# Editing a Minibinder Against a Pseudomonas DUF6482 Protein

Target, a DUF6482 family protein from an unclassified Pseudomonas, possibly a single domain of it: MNKQELFHLAEQGSVDELNLLSLESGIYLLEIRTASHTSMLRNDQDKVMHLRSVEQARLLLEGLPPTPFFLVHASPYNEMCGLDDALQQPLRIPVSLEAWR

Starting design, a 67-residue minibinder: HPSEEEEILARRLIRIGKYIIRRAKENGEDFKEVLKDLKEIVEDLVDDERAERIIKEIIEFIEEIQQ

Modelled complex:
């Protein structure tokens, strides 16, 4: 979905979660989760939008109604600690969508 | 642009892709739309060889959890 569609759904209270997926080196994607489906935020050319930072995401989403917002990081932490856990558990951390400071 | 950095990115894409698919299953979603998004993301971020490997792993994961 694009930004305009996201804002309309959020105004209706239909957006359950926003998940900012951190992939590496300033590459972020925004996943939008509703009760019925999961979508990626897309630009006006219908391409998945690449964001460079959490702050860029906050600026992009300025004025959005309060919506649960998470940073999702595919950390190799289990590999670093030598754990033989095959779990596909990205770290998922609540973050402020606005200047909660 | 070290090939090690792209290999780390490939592992993260597999992990994130499997996470998204698992949550889609839990929510009763159609994997077709999610897989379309994942293919676009992967093809945009890594070379063709890594992209094919990542997508193959995600498709195998889908088949595994549907059995």
């Amino acid at each position: 979905m694009n930004k305009q569609e996201l804002f309309h759904l959020a105004e209706q209270g239909s957006v359950d979660e926003l998940n900012l997926l951190s992939l590496e080196s300033g590459i972020y994607l925004l996943e939008i989760r509703t009760a019925s489906h999961t979508s990626m935020l897309r630009n006006d050319q219908d391409k998945v939008m690449h964001l460079r930072s959490v702050e860029q995401a906050r600026l992009l989403l300025e004025g959005l109604p309060p919506t649960p917002f998470f940073l999702v990081h595919a950390s190799p932490y289990n590999e670093m600690c030598g754990l033989d856990d095959a779990l596909q558990q990205p770290l998922r951390i609540p973050v402020s969508l606005e200047a909660w400071r | 642009h070290p090939s090690e950095e792209e290999e780390i990115l490939a592992r993260r894409l597999i992990r994130i892709g499997k996470y998204i698919i698992r949550r889609a299953k839990e929510n009763g979603e159609d994997f077709k739309e999610v897989l379309k998004d994942l293919k676009e993301i992967v093809e945009d971020l890594v070379d063709d060889e890594r992209a094919e490997r990542i997508i193959k792993e995600i498709i195998e994961f889908i088949e595994e959890i549907q059995q």

The site consists largely of target strands and neighboring loops. The binder's first helix lies against target Leu23, Val72, Ala74 and Pro90, and its second against target Ile27, Leu29, Met40 and Val48. Charged target residues, including Glu17, Arg33, Arg42 and Glu79, border these nonpolar surfaces.

All structures and outcomes here are computed, and none is measured. Each candidate is compared with the working design, the best so far.

## Candidate 1: I41R

Binder Ile41, on the second helix, rests against target Leu29, Met40 and Val48. With arginine there, the candidate ranks far lower, and the starting design stays. No reliable bound arrangement emerges, so the new contacts are unknown. A long, charged side chain probably cannot settle among these nonpolar neighbors without a costly loss of hydration.

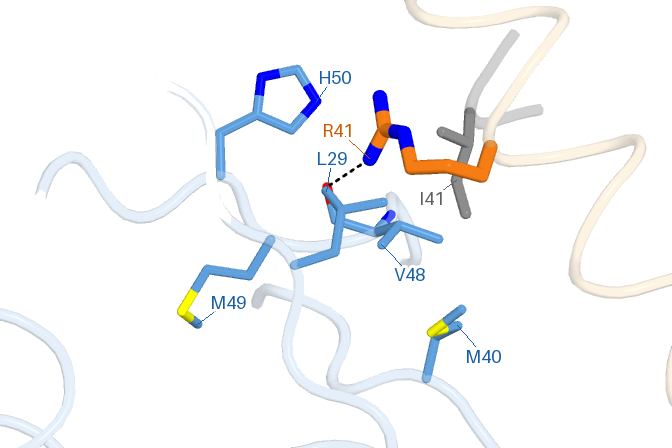
I41R near target Leu29, Met40 and Val48, with the old side chain gray, the new one orange and target residues blue. These views use one predicted model apiece and draw its polar contacts as dashes; a bond that most other predictions lack is treated as absent in the text.

## Candidate 2: R15N + L45Y

On the first helix, binder Arg15 contacts target Ala74, Ser75 and Gln88 and forms a salt bridge with Glu79. On the second, binder Leu45 touches target Ile27 and His50. The calculation strongly disfavors the pair, and neither edit is kept.

Asn15 trades its predecessor's contacts for a hydrogen bond to target Asn78. Tyr45 keeps the old partners, hydrogen-bonds to target His50 and reaches Leu23. Either the shorter reach at 15 or the bulk at 45 could be responsible.

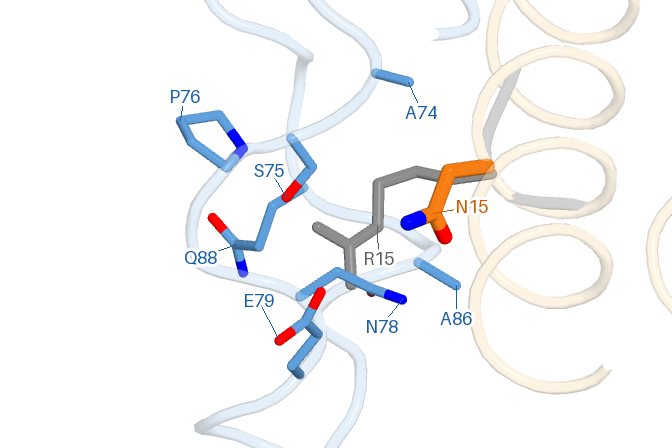
R15N beside target Ala74, Ser75, Asn78, Glu79 and Gln88.

## Candidate 3: R23E

Binder Arg23, on the first helix, pairs with target Glu17 but lies near the positive Arg33 and Arg92. Reversing its charge leaves the ranking about level, and the edit is set aside. Glu23 pairs with target Arg33 while approaching the negative Glu17 and Glu31. On this mixed surface, either charge seems to meet both attraction and repulsion.

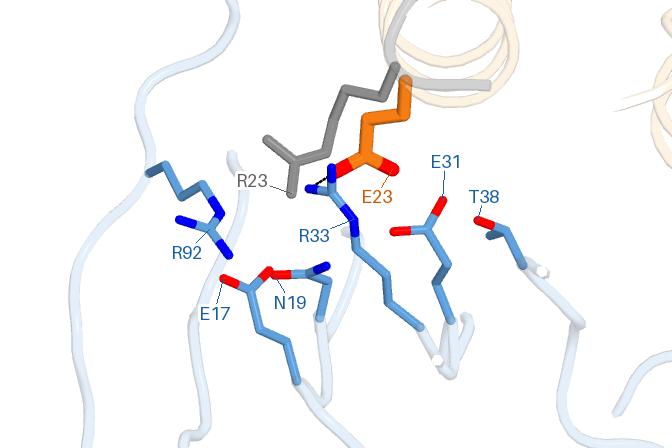
R23E among target Glu17, Glu31, Arg33 and Arg92.

## Candidate 4: V34I

Binder Val34, on the second helix, only grazes target Thr38. Isoleucine is predicted to stabilize the complex, and V34I enters the working design. Ile34 packs against that threonine, and binder Glu29 gains a salt bridge with target Arg33. The extra carbon probably closes a small gap while preserving valine's branched, nonpolar character.

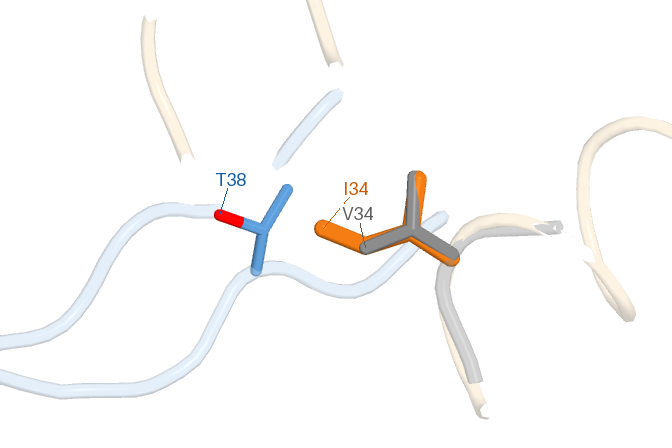
V34I next to target Thr38.

## Candidate 5: L13I + E29F

Binder Leu13, on the first helix, touches target Leu23. Binder Glu29, in the loop between the helices, pairs with target Arg33, lies along Ser36 and His37, and hydrogen-bonds to Thr38. The calculation shows no clear preference, so the working design stands.

Ile13 retains the leucine contact. Phe29 loses the polar bonds but lies against target Arg33, Ala35, Ser36 and His37. Its broad ring may compensate through packing, although the two edits could also offset each other.

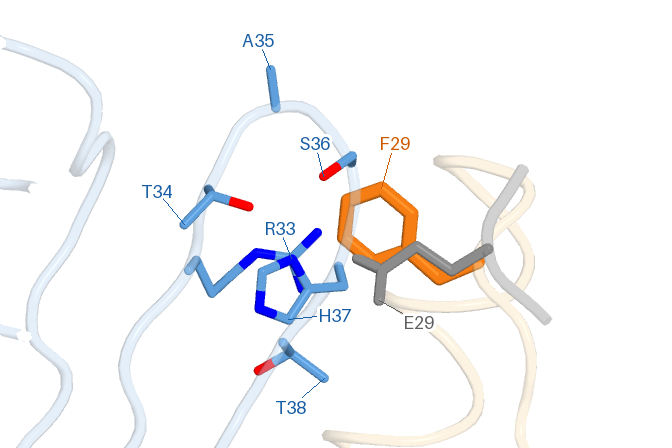
E29F along target Arg33, Ala35, Ser36, His37 and Thr38.

## Candidate 6: R23K + D37E

Binder Arg23 pairs with target Glu17, while Asp37, on the binder's second helix, touches target Met40 and pairs with Arg42. Both edits preserve charge. The result is a predicted loss, and both are dropped.

The salt bridges survive, and Glu37 adds contact with target Ser39 and the Met40 backbone. However, binder Glu40 loses its hold on target Val48. The longer acid may displace the second helix, but the lysine's part cannot be separated.

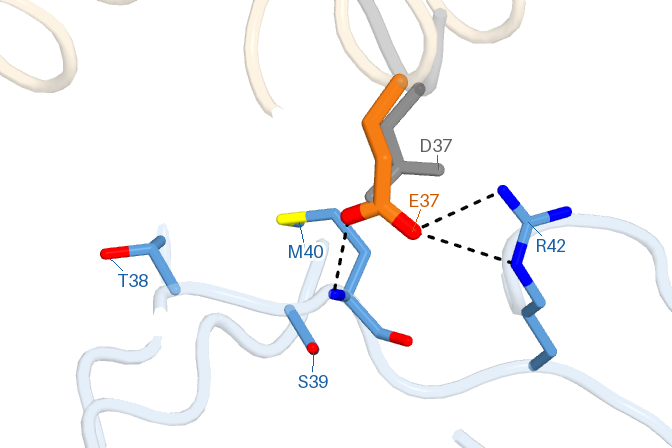
D37E near target Ser39, Met40 and Arg42.

## Candidate 7: R22M + I41L

Binder Arg22, on the first helix, has no lasting target contact, whereas Ile41 sits against target Leu29, Met40 and Val48. This candidate falls far below the working design and is discarded.

Met22 also finds no steady partner. Leu41 no longer touches target Met40, and binder Glu40 again lets go of target Val48. Leucine branches farther from the backbone than isoleucine, so a shape mismatch is plausible, though the pair does not isolate it.

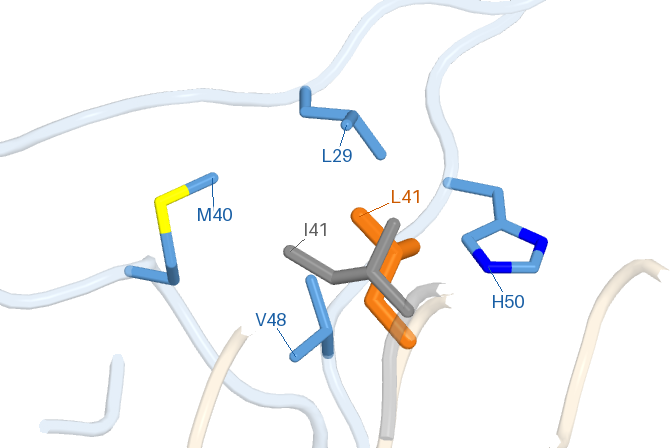
I41L against target Leu29, Met40 and Val48.

## Candidate 8: N27R

Binder Asn27, late in the first helix, brushes target Arg33. Arginine brings no appreciable predicted change and is not adopted here. It pairs with target Asp16 and hydrogen-bonds to the Thr34 backbone, but also sits near the like charge of Arg33, which may cancel the benefit.

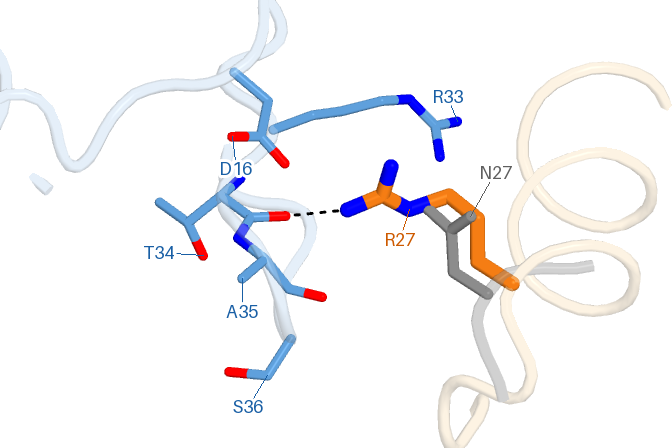
N27R near target Asp16, Arg33 and Thr34.

## Candidate 9: L45V

Binder Leu45 spans target Ile27 and His50. Valine is predicted to destabilize the complex, so leucine remains. Val45 still touches the isoleucine but no longer reaches the histidine. The shorter side chain probably leaves this surface incompletely covered, and valine is also less suited to a helix.

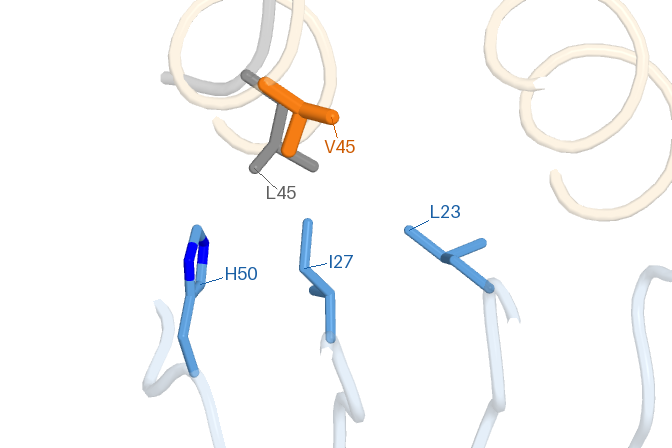
L45V beside target Leu23, Ile27 and His50.

## Candidate 10: I16T

Binder Ile16, midway along the first helix, packs against target Leu23 and Ala74. The threonine candidate ranks lower and is rejected. Thr16 touches target Leu21 and Leu23 but loses Ala74, while binder Arg12 loses its packing on target Leu23 and a salt bridge with Glu79. A smaller side chain bearing a hydroxyl likely suits this hydrophobic patch poorly.

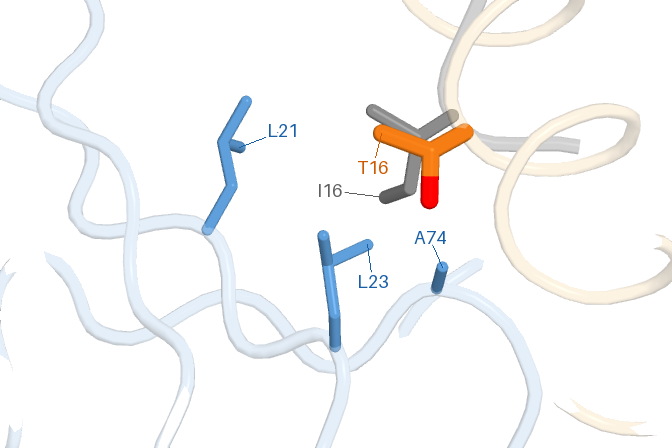
I16T among target Leu21, Leu23 and Ala74.

## Candidate 11: Y19W

Binder Tyr19, on the first helix, lies on target Val72 and Pro90 and hydrogen-bonds to Arg92. Tryptophan is favored by the calculation and joins V34I in the working design. Trp19 keeps the nonpolar partners and also packs against target Asn19 and Arg92. The wider indole ring appears to cover enough surface to outweigh the lost hydrogen bond.

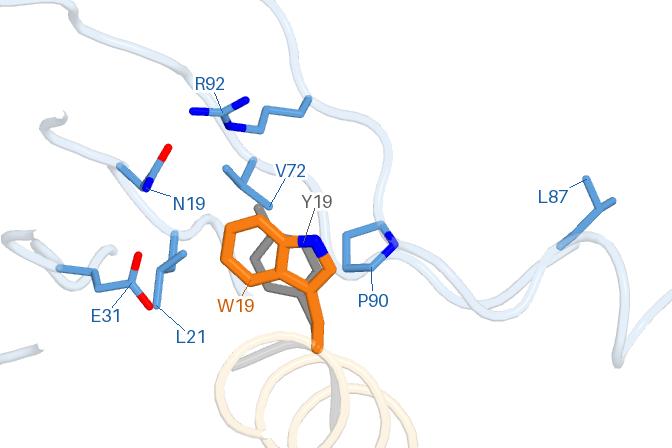
Y19W with target Asn19, Val72, Pro90 and Arg92.

## Candidate 12: I16A + E29A

Binder Ile16 now contacts target Leu21, Leu23, Ala74 and Pro90, and binder Glu29 engages target Arg33 and Ser36 through Thr38. Trimming both to alanine gives a large predicted loss, so neither edit is retained.

Ala16 scarcely reaches target Leu23 and Ala74, and Ala29 touches only His37. A cavity at 16 would agree with the threonine result, but the lost loop contacts may contribute too.

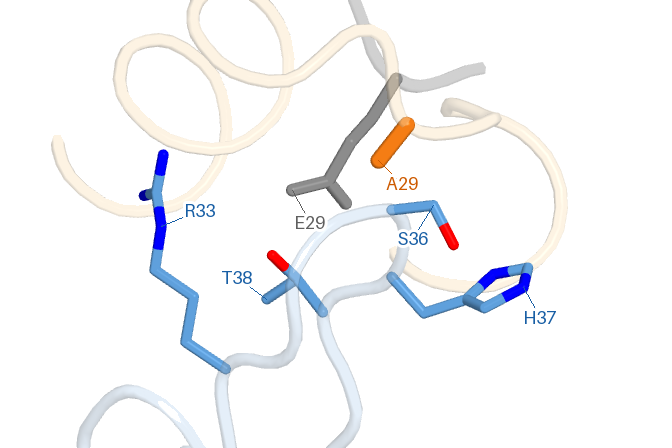
E29A beside target Arg33, Ser36, His37 and Thr38.

## Candidate 13: E40Q

Binder Glu40, on the second helix, pairs with target Arg42 and both packs and hydrogen-bonds at Val48. The glutamine candidate ranks about the same, and glutamate stays. Gln40 hydrogen-bonds to target Arg42 and the Val48 backbone and touches Lys47. A neutral side chain of similar shape seems able to substitute for the acid.

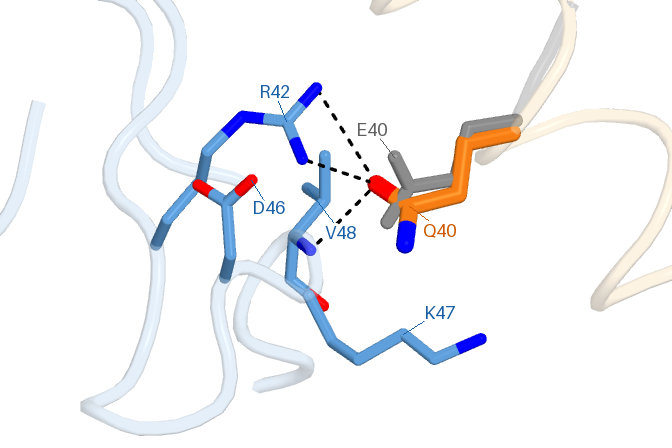
E40Q near target Arg42, Lys47 and Val48.

## Candidate 14: R12L + E40R

Binder Arg12, on the first helix, hydrogen-bonds to the backbone of target Leu23 and lies against that residue, Glu24, Ala74 and Ser75. Binder Glu40 engages target Arg42 and Val48. Together the edits are predicted to destabilize the complex severely, and they go no further.

Leu12 loses its grip on target Leu23. Arg40 pairs with target Asp46 but abandons Val48 and brings positive charge near Arg42. The missing backbone bonds and the repulsion are both plausible causes.

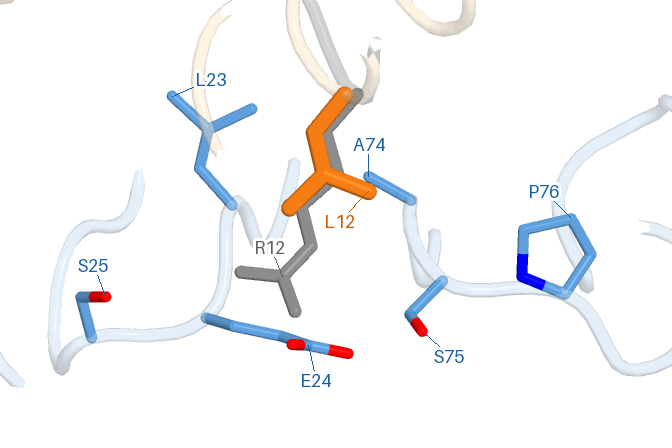
R12L beside target Leu23, Glu24, Ala74 and Ser75.

## Candidate 15: R15I

In the current working design, binder Arg15 rests on target Gln88 and Pro90 without a salt bridge. Isoleucine is neither favored nor disfavored, and is not carried forward. Ile15 touches the same residues, suggesting that arginine's hydrocarbon stem matters more here than its charge.

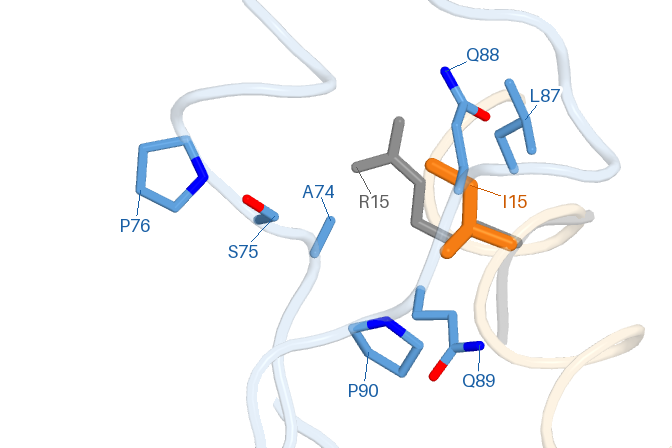
R15I against target Gln88 and Pro90.

## Candidate 16: R15L

Binder Arg15, still on target Gln88 and Pro90, now becomes leucine. The ranking holds roughly steady, and arginine remains. Leu15 adds contacts with target Ala74 and Gln89, yet these bring no evident advantage. The position appears to accept several side chains that offer nonpolar surface.

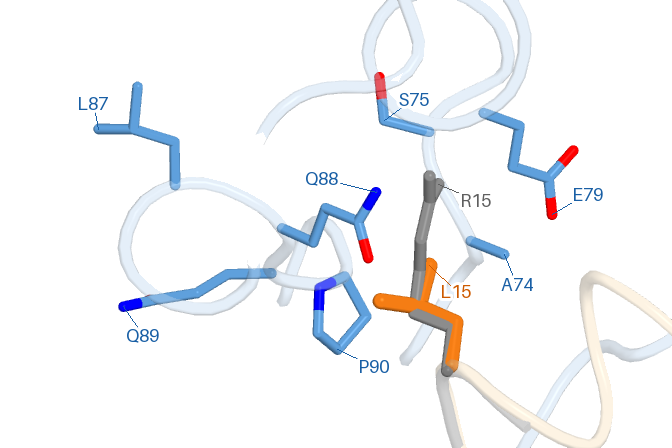
R15L among target Ala74, Gln88, Gln89 and Pro90.

## Candidate 17: E5R + N27R

These edits lie at opposite ends of the binder's first helix, where Glu5 has no stable target partner and Asn27 skims target Arg33. The pair yields a predicted gain, and both enter the working design.

Arg5 forms a salt bridge with target Glu24. Arg27 lies along target Arg33 despite their like charges, and hydrogen-bonds to Thr38 and the backbone of Thr34 and His37. N27R alone made little difference earlier, which points toward the new salt bridge. That comparison preceded Y19W, however, and Arg27 makes different contacts now, so the credit remains uncertain.

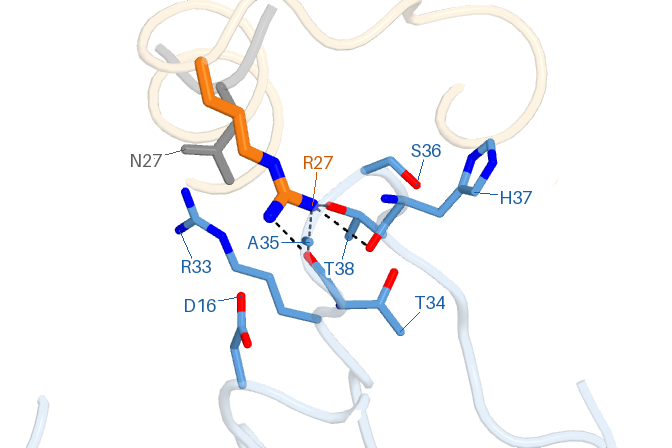
N27R along target Arg33, Thr34, His37 and Thr38.

## Candidate 18: R22A

Binder Arg22 makes only glancing contact with target Gln89. Alanine leaves the prediction essentially unchanged and is not adopted. Ala22 has no persistent partner, so this position probably contributes little. That strengthens the suspicion that I41L caused the loss in candidate 7, without proving it.

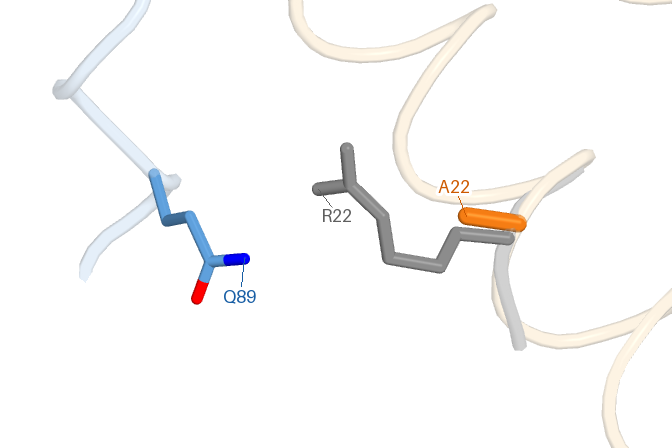
R22A near target Gln89.

## The resulting design

Candidate 17 is the best overall, carrying E5R + Y19W + N27R + V34I. It ranks far higher than the starting design, and its interface is predicted with confidence.

Final sequence: HPSEREEILARRLIRIGKWIIRRAKERGEDFKEILKDLKEIVEDLVDDERAERIIKEIIEFIEEIQQ

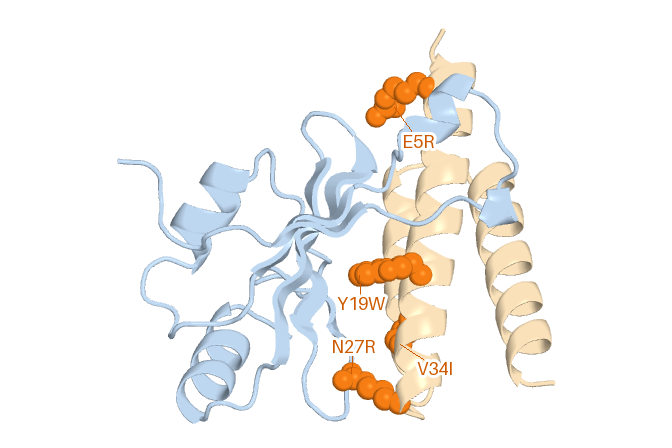
The final complex, with the target pale blue, the binder pale orange and side chains that differ from the start as orange spheres.

## What this target wants from a binder

The predictions favor well-fitted hydrophobic side chains on both helices. On the first, binder Ile16 covers target Leu21, Ala74 and Pro90, while the large ring of Trp19 covers target Val72, Pro90 and Arg92. On the second, they favor isoleucine at 34 against target Thr38, isoleucine at 41 against target Leu29, Met40 and Val48, and leucine at 45 against target Ile27 and His50.

Polar contacts surround this packing. Binder Arg5 pairs with target Glu24, Arg12 bonds to the backbone of target Leu23, and Arg27 and Glu29 engage the region of target Thr38. Binder Asp37 and Glu40 meet target Arg42, although glutamine serves about equally at 40. Evidence for the other polar choices comes mostly from paired edits and is less certain. Binder positions 15, 22 and 23 each tolerate some changes of charge.

The predictions argue against a positive charge at binder position 41, a smaller or polar side chain at 16, and a shorter one at 45. Paired edits also counsel caution with leucine at 12 or 41, asparagine at 15, lysine at 23, alanine at 29, glutamate at 37, arginine at 40 and tyrosine at 45.